Tuning a nanobody against a Panacea domain protein

The target was an antitoxin SocA-like Panacea domain-containing protein from Alphaproteobacteria, and the binder was a 121-residue nanobody. Nothing was measured in the lab: all structures and binding effects here are computational predictions. Residues are numbered sequentially along each chain, without an antibody numbering scheme.

Target: MANNRVYPLWLVNTFLDKYGANGDISHMKAQKLAYLTHGHWLQTHDEPFLSENPQVWTYGPVFSTLYQDLKDYRNEIISHPVVFAFDDDPENPTRVTDPEIVSVVEKVWKKYGKCSGTSLSDLTHAPNSPWSEMAKKYNYRVPKGLEIPVDLIKKHYRTQVPSLD

Starting nanobody: QVQLVESGGGSVQAGGSLRLSCAASGVIFSEIAMGWFRQAPGKQREFVAAILYEGGVTYYADSVKGRFTITRDNAKNTMYLQMDSLKPEDTAVYYCNAKDYSSRRPRYDYWGQGTQVTVSS

Modelled complex:
């Protein structure tokens, strides 16, 4: 998967298309589902599929372009796929259809879909998490835009996070 | 009033390079997504490349990946498209596009007038 073609919003749109009708996906939960999918993908693949790395933010890892796409939702529930800025057809928002990625999405939802956004936030910036390692490295004075490297996430998910099966 | 002005088009031999520019005015440049589209005669307009928001995350169509590079200069309110290893199939009118939008509001699409790129064998 060269050039990291999957924009984080497209991945979130796959979750929204499949599960958004349940009425439980907020912006925060969308960020955490995207991060968990990224991490679990790296358990079995050497290269990421997303177009960007997550960044170290106060309450956990955040994909910055996804933040910009969803910030106007604030704390509201997002029920339907969200239009990507360069979608050809605004009536048909882009989502991920690659069966291998969709399989990971389904497994992530099965394991984490009933968790609250705050529960997932706690998980993703817990001690010994990739977020915590980056924050500690900078004495909790993190520069704006600091990314969490792929290799750090890969190592964590391969050594400390159970497989999705 | 939003204005997008393209420049840098022209004729080049296959394997050559061109650099397109798009100067934007009337927008908060850091809050817009910018991109390039192209249209060859008798074909639909197609996406080429985009550069998103302040962070500068880029996306490329498969047909140009590895050959084209999109950049932005926020201080000059200008987006660039460096086109290397040009092929005859890259011949088209290239349009600058800016989208000033949030996910909750209808998108506002702004388009330049276009600049012709011609690649001869």
């Amino acid at each position: 998967m060269a050039n990291n073609r999957v924009y984080p919003l497209w991945l979130v749109n796959t979750f929204l298309d499949k599960y958004g009708a349940n009425g439980d996906i907020s912006h925060m939960k969308a960020q955490k589902l995207a991060y968990l999918t990224h991490g679990h993908w790296l358990q079995t693949h050497d290269e990421p599929f997303l177009s960007e790395n997550p960044q170290v933010w106060t309450y956990g890892p955040v994909f910055s372009t996804l933040y910009q796409d969803l910030k106007d939702y604030r704390n509201e529930i997002i029920s339907h796929p969200v239009v990507f800025a360069f979608d050809d057809d605004p009536e048909n928002p882009t989502r991920v259809t690659d069966p291998e990625i969709v399989s990971v999405v389904e497994k992530v939802w099965k394991k984490y879909g009933k968790c609250s956004g705050t529960s997932l936030s706690d998980l993703t910036h817990a001690p010994n998490s990739p977020w915590s390692e980056m924050a500690k490295k900078y004495n909790y004075r993190v520069p704006k835009g600091l990314e969490i490297p792929v290799d750090l996430i890969k190592k964590h998910y391969r050594t400390q996070v159970p497989s999705l099966d | 009033q939003v204005q997008l002005v393209e420049s840098g088009g022209g004729s080049v031999q296959a394997g050559g390079s061109l650099r397109l520019s798009c100067a934007a005015s009337g927008v908060i440049f850091s809050e817009i997504a910018m991109g390039w589209f192209r249209q060859a005669p008798g074909k639909q307009r197609e996406f080429v490349a985009a550069i998103l928001y302040e962070g500068g995350v880029t996306y490329y169509a498969d047909s140009v990946k590895g050959r084209f590079t999109i950049t932005r200069d926020n201080a000059k309110n200008t987006m660039y498209l460096q086109m290397d290893s040009l092929k005859p199939e890259d011949t088209a009118v290239y349009y600058c596009n800016a989208k000033d939008y949030s996910s909750r509001r209808p998108r506002y699409d702004y388009w330049g007038q276009g600049t012709q790129v011609t690649v001869s064998s």

The starting design cupped F86, on a target loop, with A33, F37, F47, A50, L52 and K99. In CDR2, L52 also met the target's Y7 and F84, V57 lay against its E52 and T65, and Y53 rested on its Q68 while hydrogen bonding to D69. CDR3 spanned two patches: Y101 and R107 held the target's V83 to A85 stretch, while residues 102 to 104 reached its D69, D72, Y73 and E76.

Each trial was built on, and compared with, the best design so far, called the template.

Trial 1. It would seem that F29I in CDR1 with L52F in CDR2 left predicted affinity lower. The variant had no reliable pose. F29 had made no lasting contact, whereas L52 had nestled among the target's Y7, F84 and F86. A phenyl ring may have crowded that aromatic cluster, though either substitution could have been responsible.

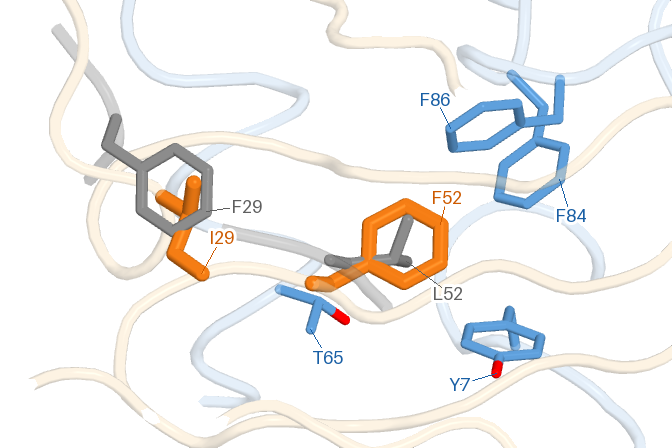
L52F and F29I near the target's Y7, T65, F84 and F86, with old side chains gray, new ones orange and target residues blue. Here and below, any dashes link polar atoms that lie close in one sampled model; only those that persist from model to model count as bonds in the text.

Trial 2. A50E with L52S, both in CDR2, weakened predicted binding. Again no convincing pose emerged. Both original residues had touched the target's F86, so a charge and a small hydroxyl were probably poor replacements beside that greasy ring.

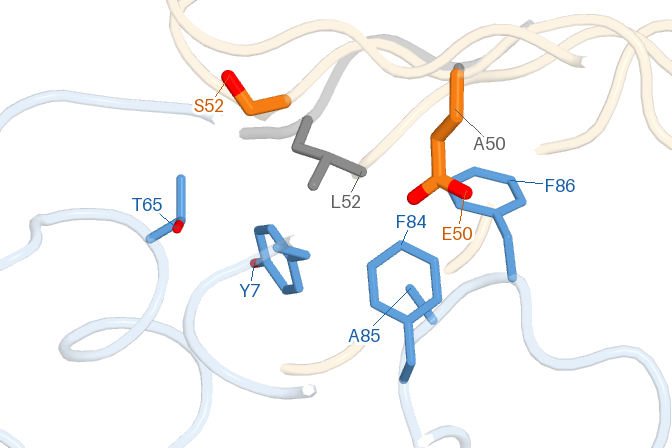
L52S and A50E laid onto the earlier pose, with the target's Y7, F84 and F86.

Trial 3. S103G, R104K and P106T, all in CDR3, made computed binding stronger, and the variant became the template. S103 had hydrogen bonded to the target's D69 backbone, while glycine only grazed D72. R104 had reached the target's D72, Y73 and E76; lysine concentrated on D72, adding a backbone hydrogen bond. Position 106 stayed clear of the target. The binder's R105 took over the salt bridge to E76, and its E31 formed one with the target's K71. The loop may have settled better, but no single substitution can be credited.

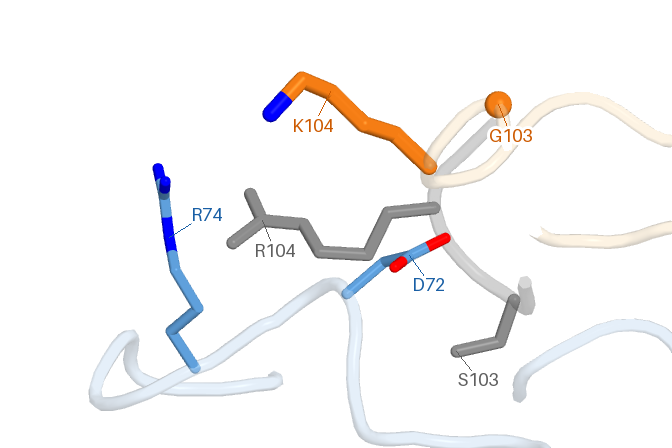
R104K and S103G near the target's D72 and R74, with the old binder laid onto the new pose.

Trial 4. In the Y53N variant, the modelled bond with the target was weaker than in the template. This CDR2 tyrosine had lain across the target's T65 and Q68 and hydrogen bonded to D69. Asparagine bonded to S64 instead, and the salt bridges from the binder's E31 and R105 disappeared. The shorter side chain apparently could not combine packing with reach.

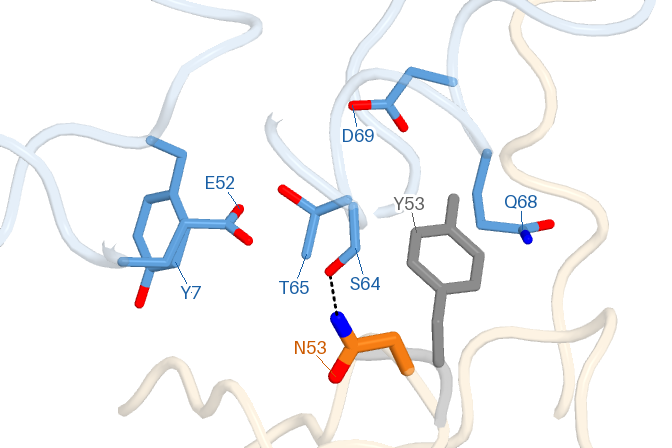
Y53N beside the target's S64, T65, Q68 and D69.

Trial 5. Y53D appeared to leave predicted affinity far lower. No dependable pose was found. Aspartate gave up the same ring and hydroxyl, and it would also have brought negative charge toward the target's acidic E52 and D69, a likely extra penalty.

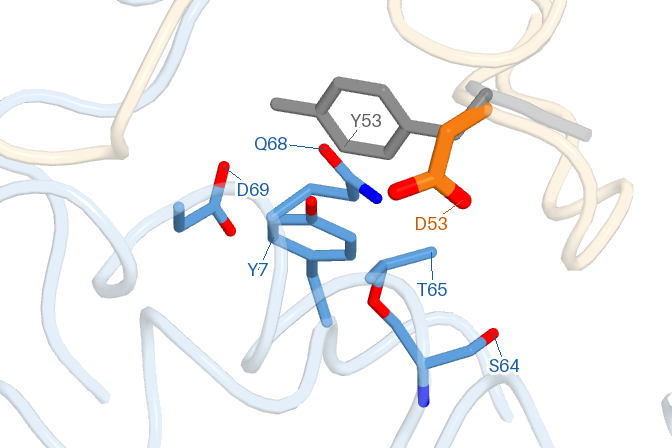
Y53D laid onto the earlier pose, with the target's T65, Q68 and D69.

Trial 6. S30Q in CDR1 had essentially no effect on predicted binding, so the template stayed. Neither side chain kept contact with the target. The binder's G103 and K104 gained contacts along the target's D69 to E76 stretch, without evident benefit.

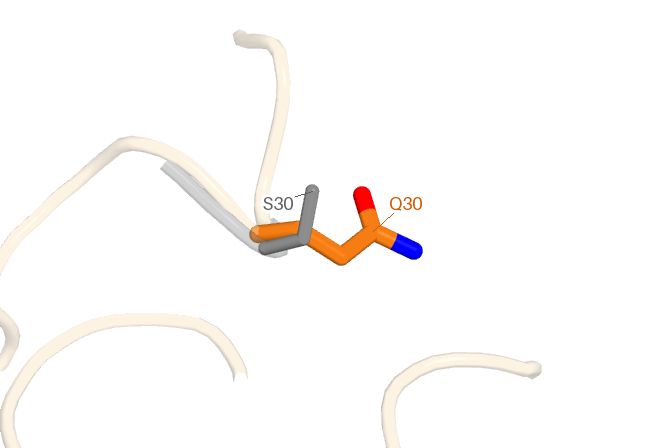
S30Q, with no target residue near enough to be drawn.

Trial 7. E31D in CDR1 with G103D in CDR3 made computed binding weaker. D31 preserved the salt bridge to the target's K71. D103 lost glycine's light touch on the target's D72, and the binder's R105 let go of E76. An added acid near this acidic patch is a plausible cause, though it was not tested alone.

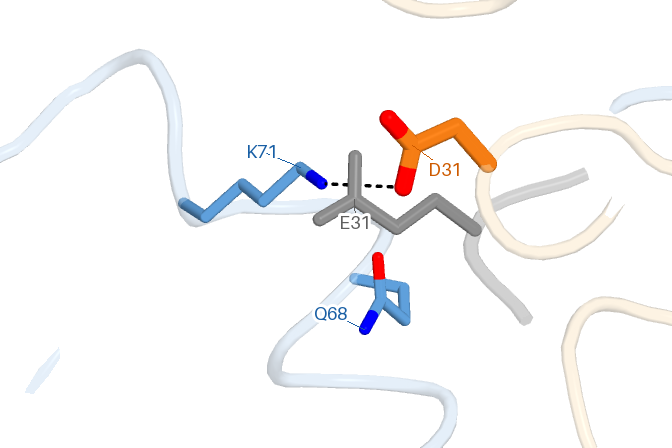
E31D with the target's Q68 and K71.

Trial 8. With S30D and L52I, the predicted bond with the target was far weaker than in the template. The variant lacked a trustworthy pose. S30 had been off the interface, and L52 had sat against the target's Y7, F84 and F86. One substitution added charge and the other moved a branch point, but this trial could not separate their effects.

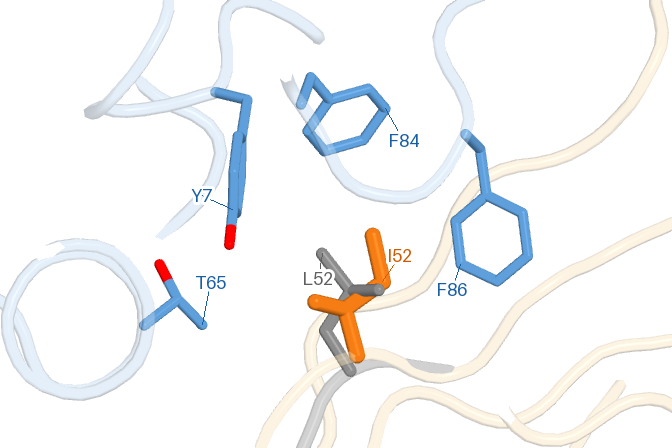
L52I laid onto the earlier pose, with the target's Y7, F84 and F86.

Trial 9. It would seem that V57T in CDR2, with S102R and G103D in CDR3, left modelled affinity much lower. The pose became uncertain. Threonine added polarity where valine had leaned on the target's E52 and T65, while bulk and charge replaced small residues skimming its D72. Any of these could have hurt.

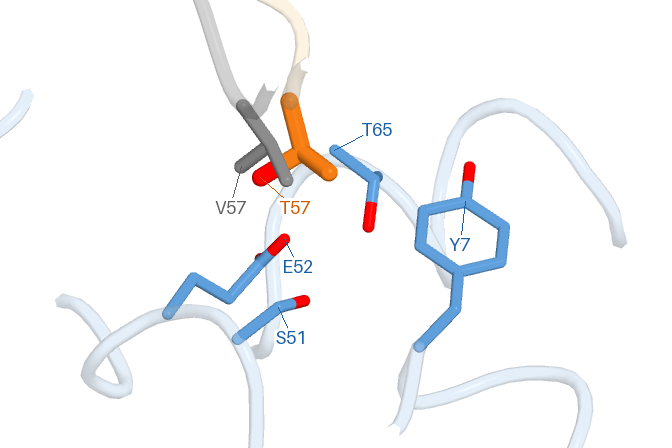
V57T among the target's Y7, S51, E52 and T65.

Trial 10. I32V in CDR1 with R105N in CDR3 improved predicted binding, and both were kept. Position 32 had no stable contact before or after. R105 had touched the target's Y73 and paired with E76, whereas asparagine hydrogen bonded to D72. The binder's Y101, S102 and G103 gained contacts with the target's V83, K71 and D69 respectively, while the E31 salt bridge lapsed. A closer CDR3 fit may have outweighed the lost charge pairs.

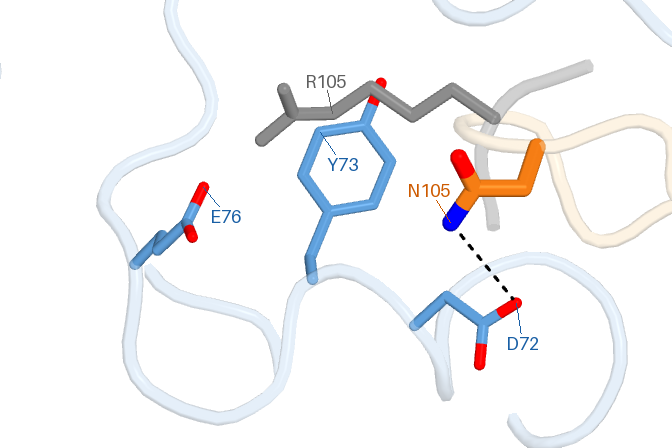
R105N with the target's D72, Y73 and E76.

Trial 11. N97Y, at the base of CDR3, made computed binding far weaker. Asparagine had only brushed the target's F86. Tyrosine pressed against it, but the binder's K99 lost its own contact with that ring. The pocket was probably already full, so added bulk displaced a useful neighbour.

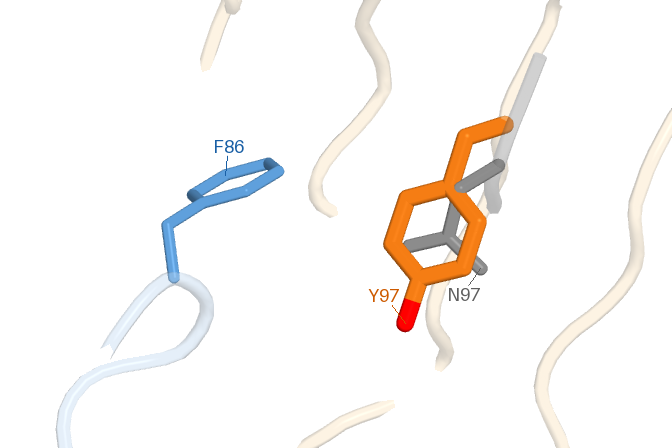
N97Y beside the target's F86.

Trial 12. With Y53N, now on the newer template, the predicted bond with the target was far weaker. This time no credible pose remained. Giving up tyrosine's contacts with the target's T65, Q68 and D69 again looked costly, even with a revised CDR3.

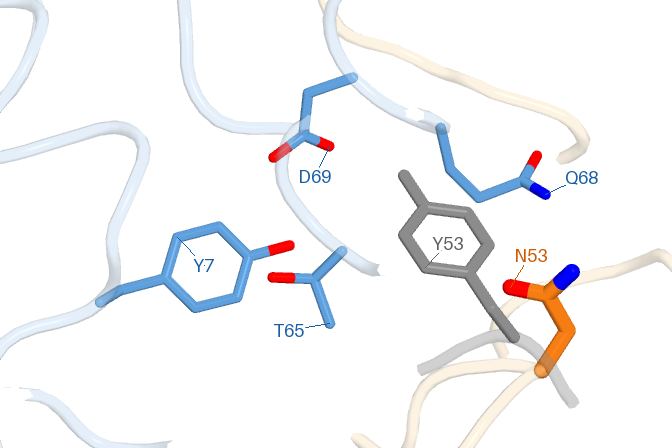
Y53N laid onto the earlier pose, with the target's T65, Q68 and D69.

Trial 13. Y101K with R107F, both in CDR3, seemed to leave predicted affinity higher, giving a new template. The pose shifted. R107 had by now been pairing with the target's D72, close to the like charge of K71; phenylalanine settled on F84 and A85 instead. Y101 had held the target's V83 and A85, while lysine hydrogen bonded to the D69 backbone. The binder's N105 took over V83, its E31 regained K71, and its S102 lost its contacts. Together the substitutions plausibly sorted the chemistry, with a ring on the nonpolar loop and a cation by the acidic helix.

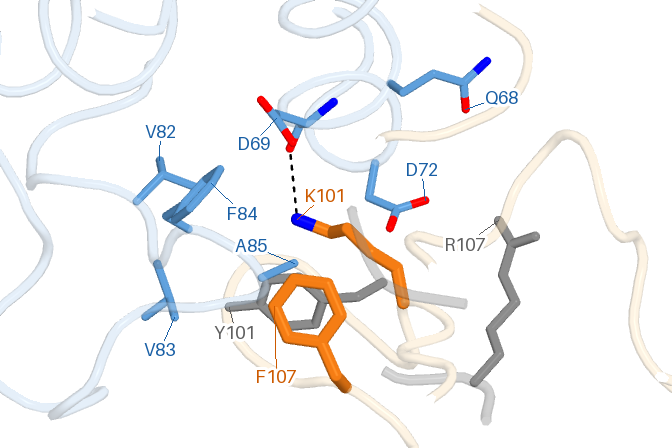
Y101K and R107F with the target's D69, D72, V83, F84 and A85.

Trial 14. Y53P, E54V and T58L, all in CDR2, greatly weakened modelled binding. Proline kept none of tyrosine's contacts. V54 touched the target's S64 and T65 but gave up a salt bridge to K144, and L58 met F84 and F86 in place of a backbone hydrogen bond to Y7. As the pose moved, the binder's F47 lost the target's F86 and L52 lost F84. The new nonpolar contacts apparently could not replace the established ones.

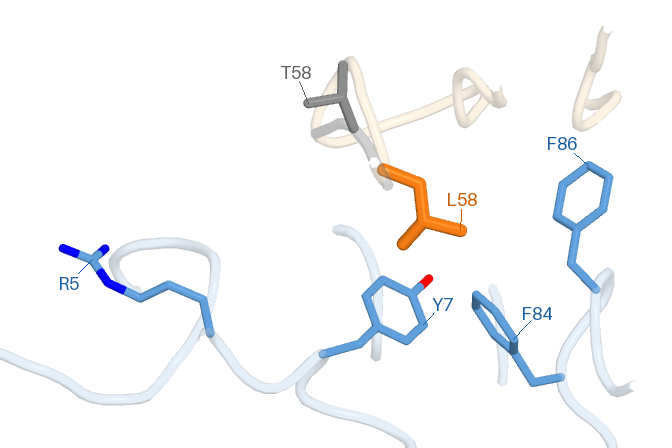
T58L with the target's R5, Y7, F84 and F86.

Trial 15. G55A in CDR2 made predicted binding stronger, and it joined the template. Glycine had no persistent contact, while alanine lightly touched the target's E52, S64 and T65. The binder's E31 salt bridge disappeared again. The methyl may have filled a small gap or steadied the turn, but such faint contacts explain little.

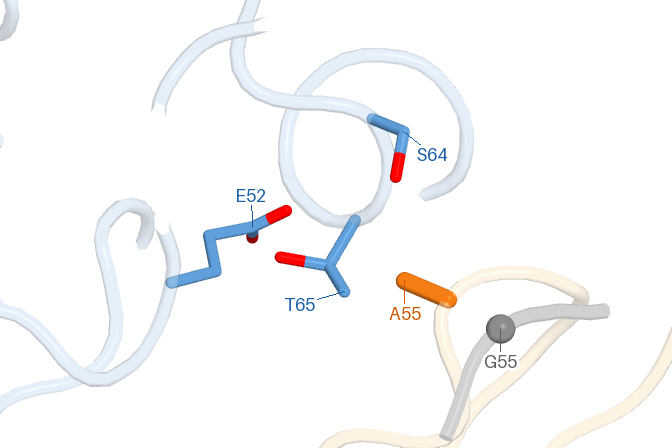
G55A near the target's E52, S64 and T65.

Trial 16. In the L52I variant, the computed bond with the target was stronger than in the template, and the substitution was carried forward. Isoleucine met the same target residues as leucine, Y7, F84 and F86, so the gain perhaps came from a subtler fit. The loss in trial 8 may therefore have reflected S30D or the older template.

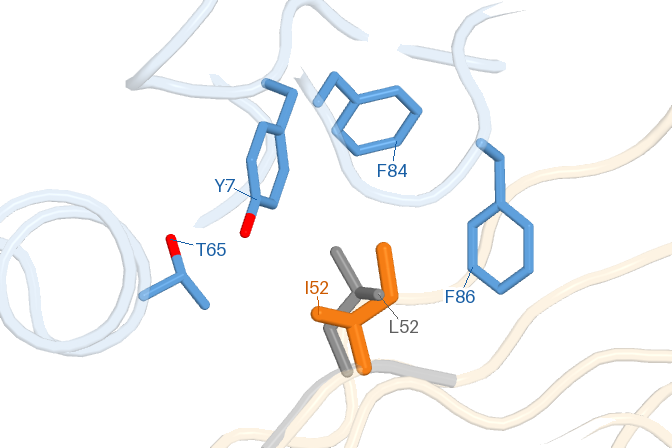
L52I against the target's Y7, F84 and F86.

Trial 17. It would seem that F107L in CDR3 left predicted affinity lower. Leucine kept the target's A85 but lost F84, and the binder's Y59 and Y60 released the target's N4. New polar contacts from the binder's K101 and G103 did not compensate, suggesting that the ring's breadth mattered.

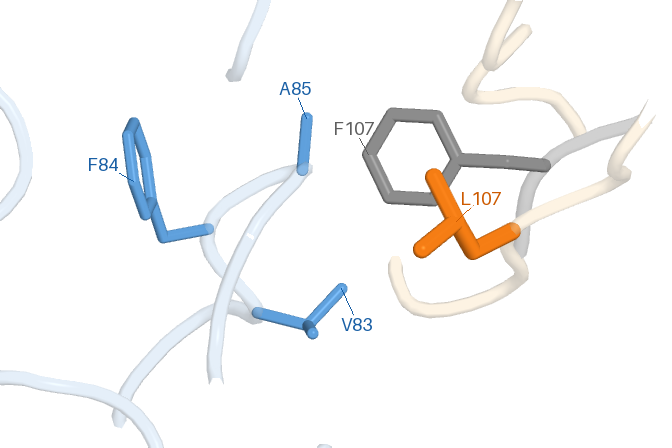
F107L with the target's V83, F84 and A85.

The best design was the one from trial 16, carrying I32V, L52I, G55A, Y101K, S103G, R104K, R105N, P106T and R107F. Its interface was modelled with confidence, and it was predicted to bind far better than the start.

Final nanobody: QVQLVESGGGSVQAGGSLRLSCAASGVIFSEVAMGWFRQAPGKQREFVAAIIYEAGVTYYADSVKGRFTITRDNAKNTMYLQMDSLKPEDTAVYYCNAKDKSGKNTFYDYWGQGTQVTVSS

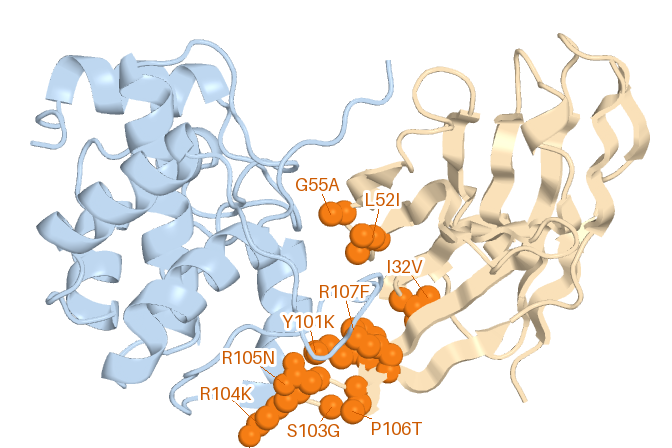
The final complex, with the target pale blue, the binder pale orange and side chains that differ from the start as orange spheres.

For this target, the predictions favor a snug, mostly nonpolar pocket around its F86, built from the binder's A33, F37, F47, A50, I52 and K99. Position 52 suited a branched aliphatic side chain, with isoleucine ahead in the only direct comparison. Position 107 did better with phenylalanine than leucine against the target's F84 and A85. Tyrosine was preferred at 53, covering the target's T65 and Q68 while reaching D69, with a small alanine nearby at 55.

Along the target's acidic D69, D72 and E76, the favored CDR3 had lysines at 101 and 104 and glycine at 103, while N105 held the target's V83. These arrived in groups, so their individual worth is uncertain. The predictions argue against replacing Y53 or crowding F86 from position 97 and, more tentatively, against acids at binder positions 50 and 103. The salt bridge from the binder's E31 to the target's K71 came and went among the improved designs, and appears dispensable.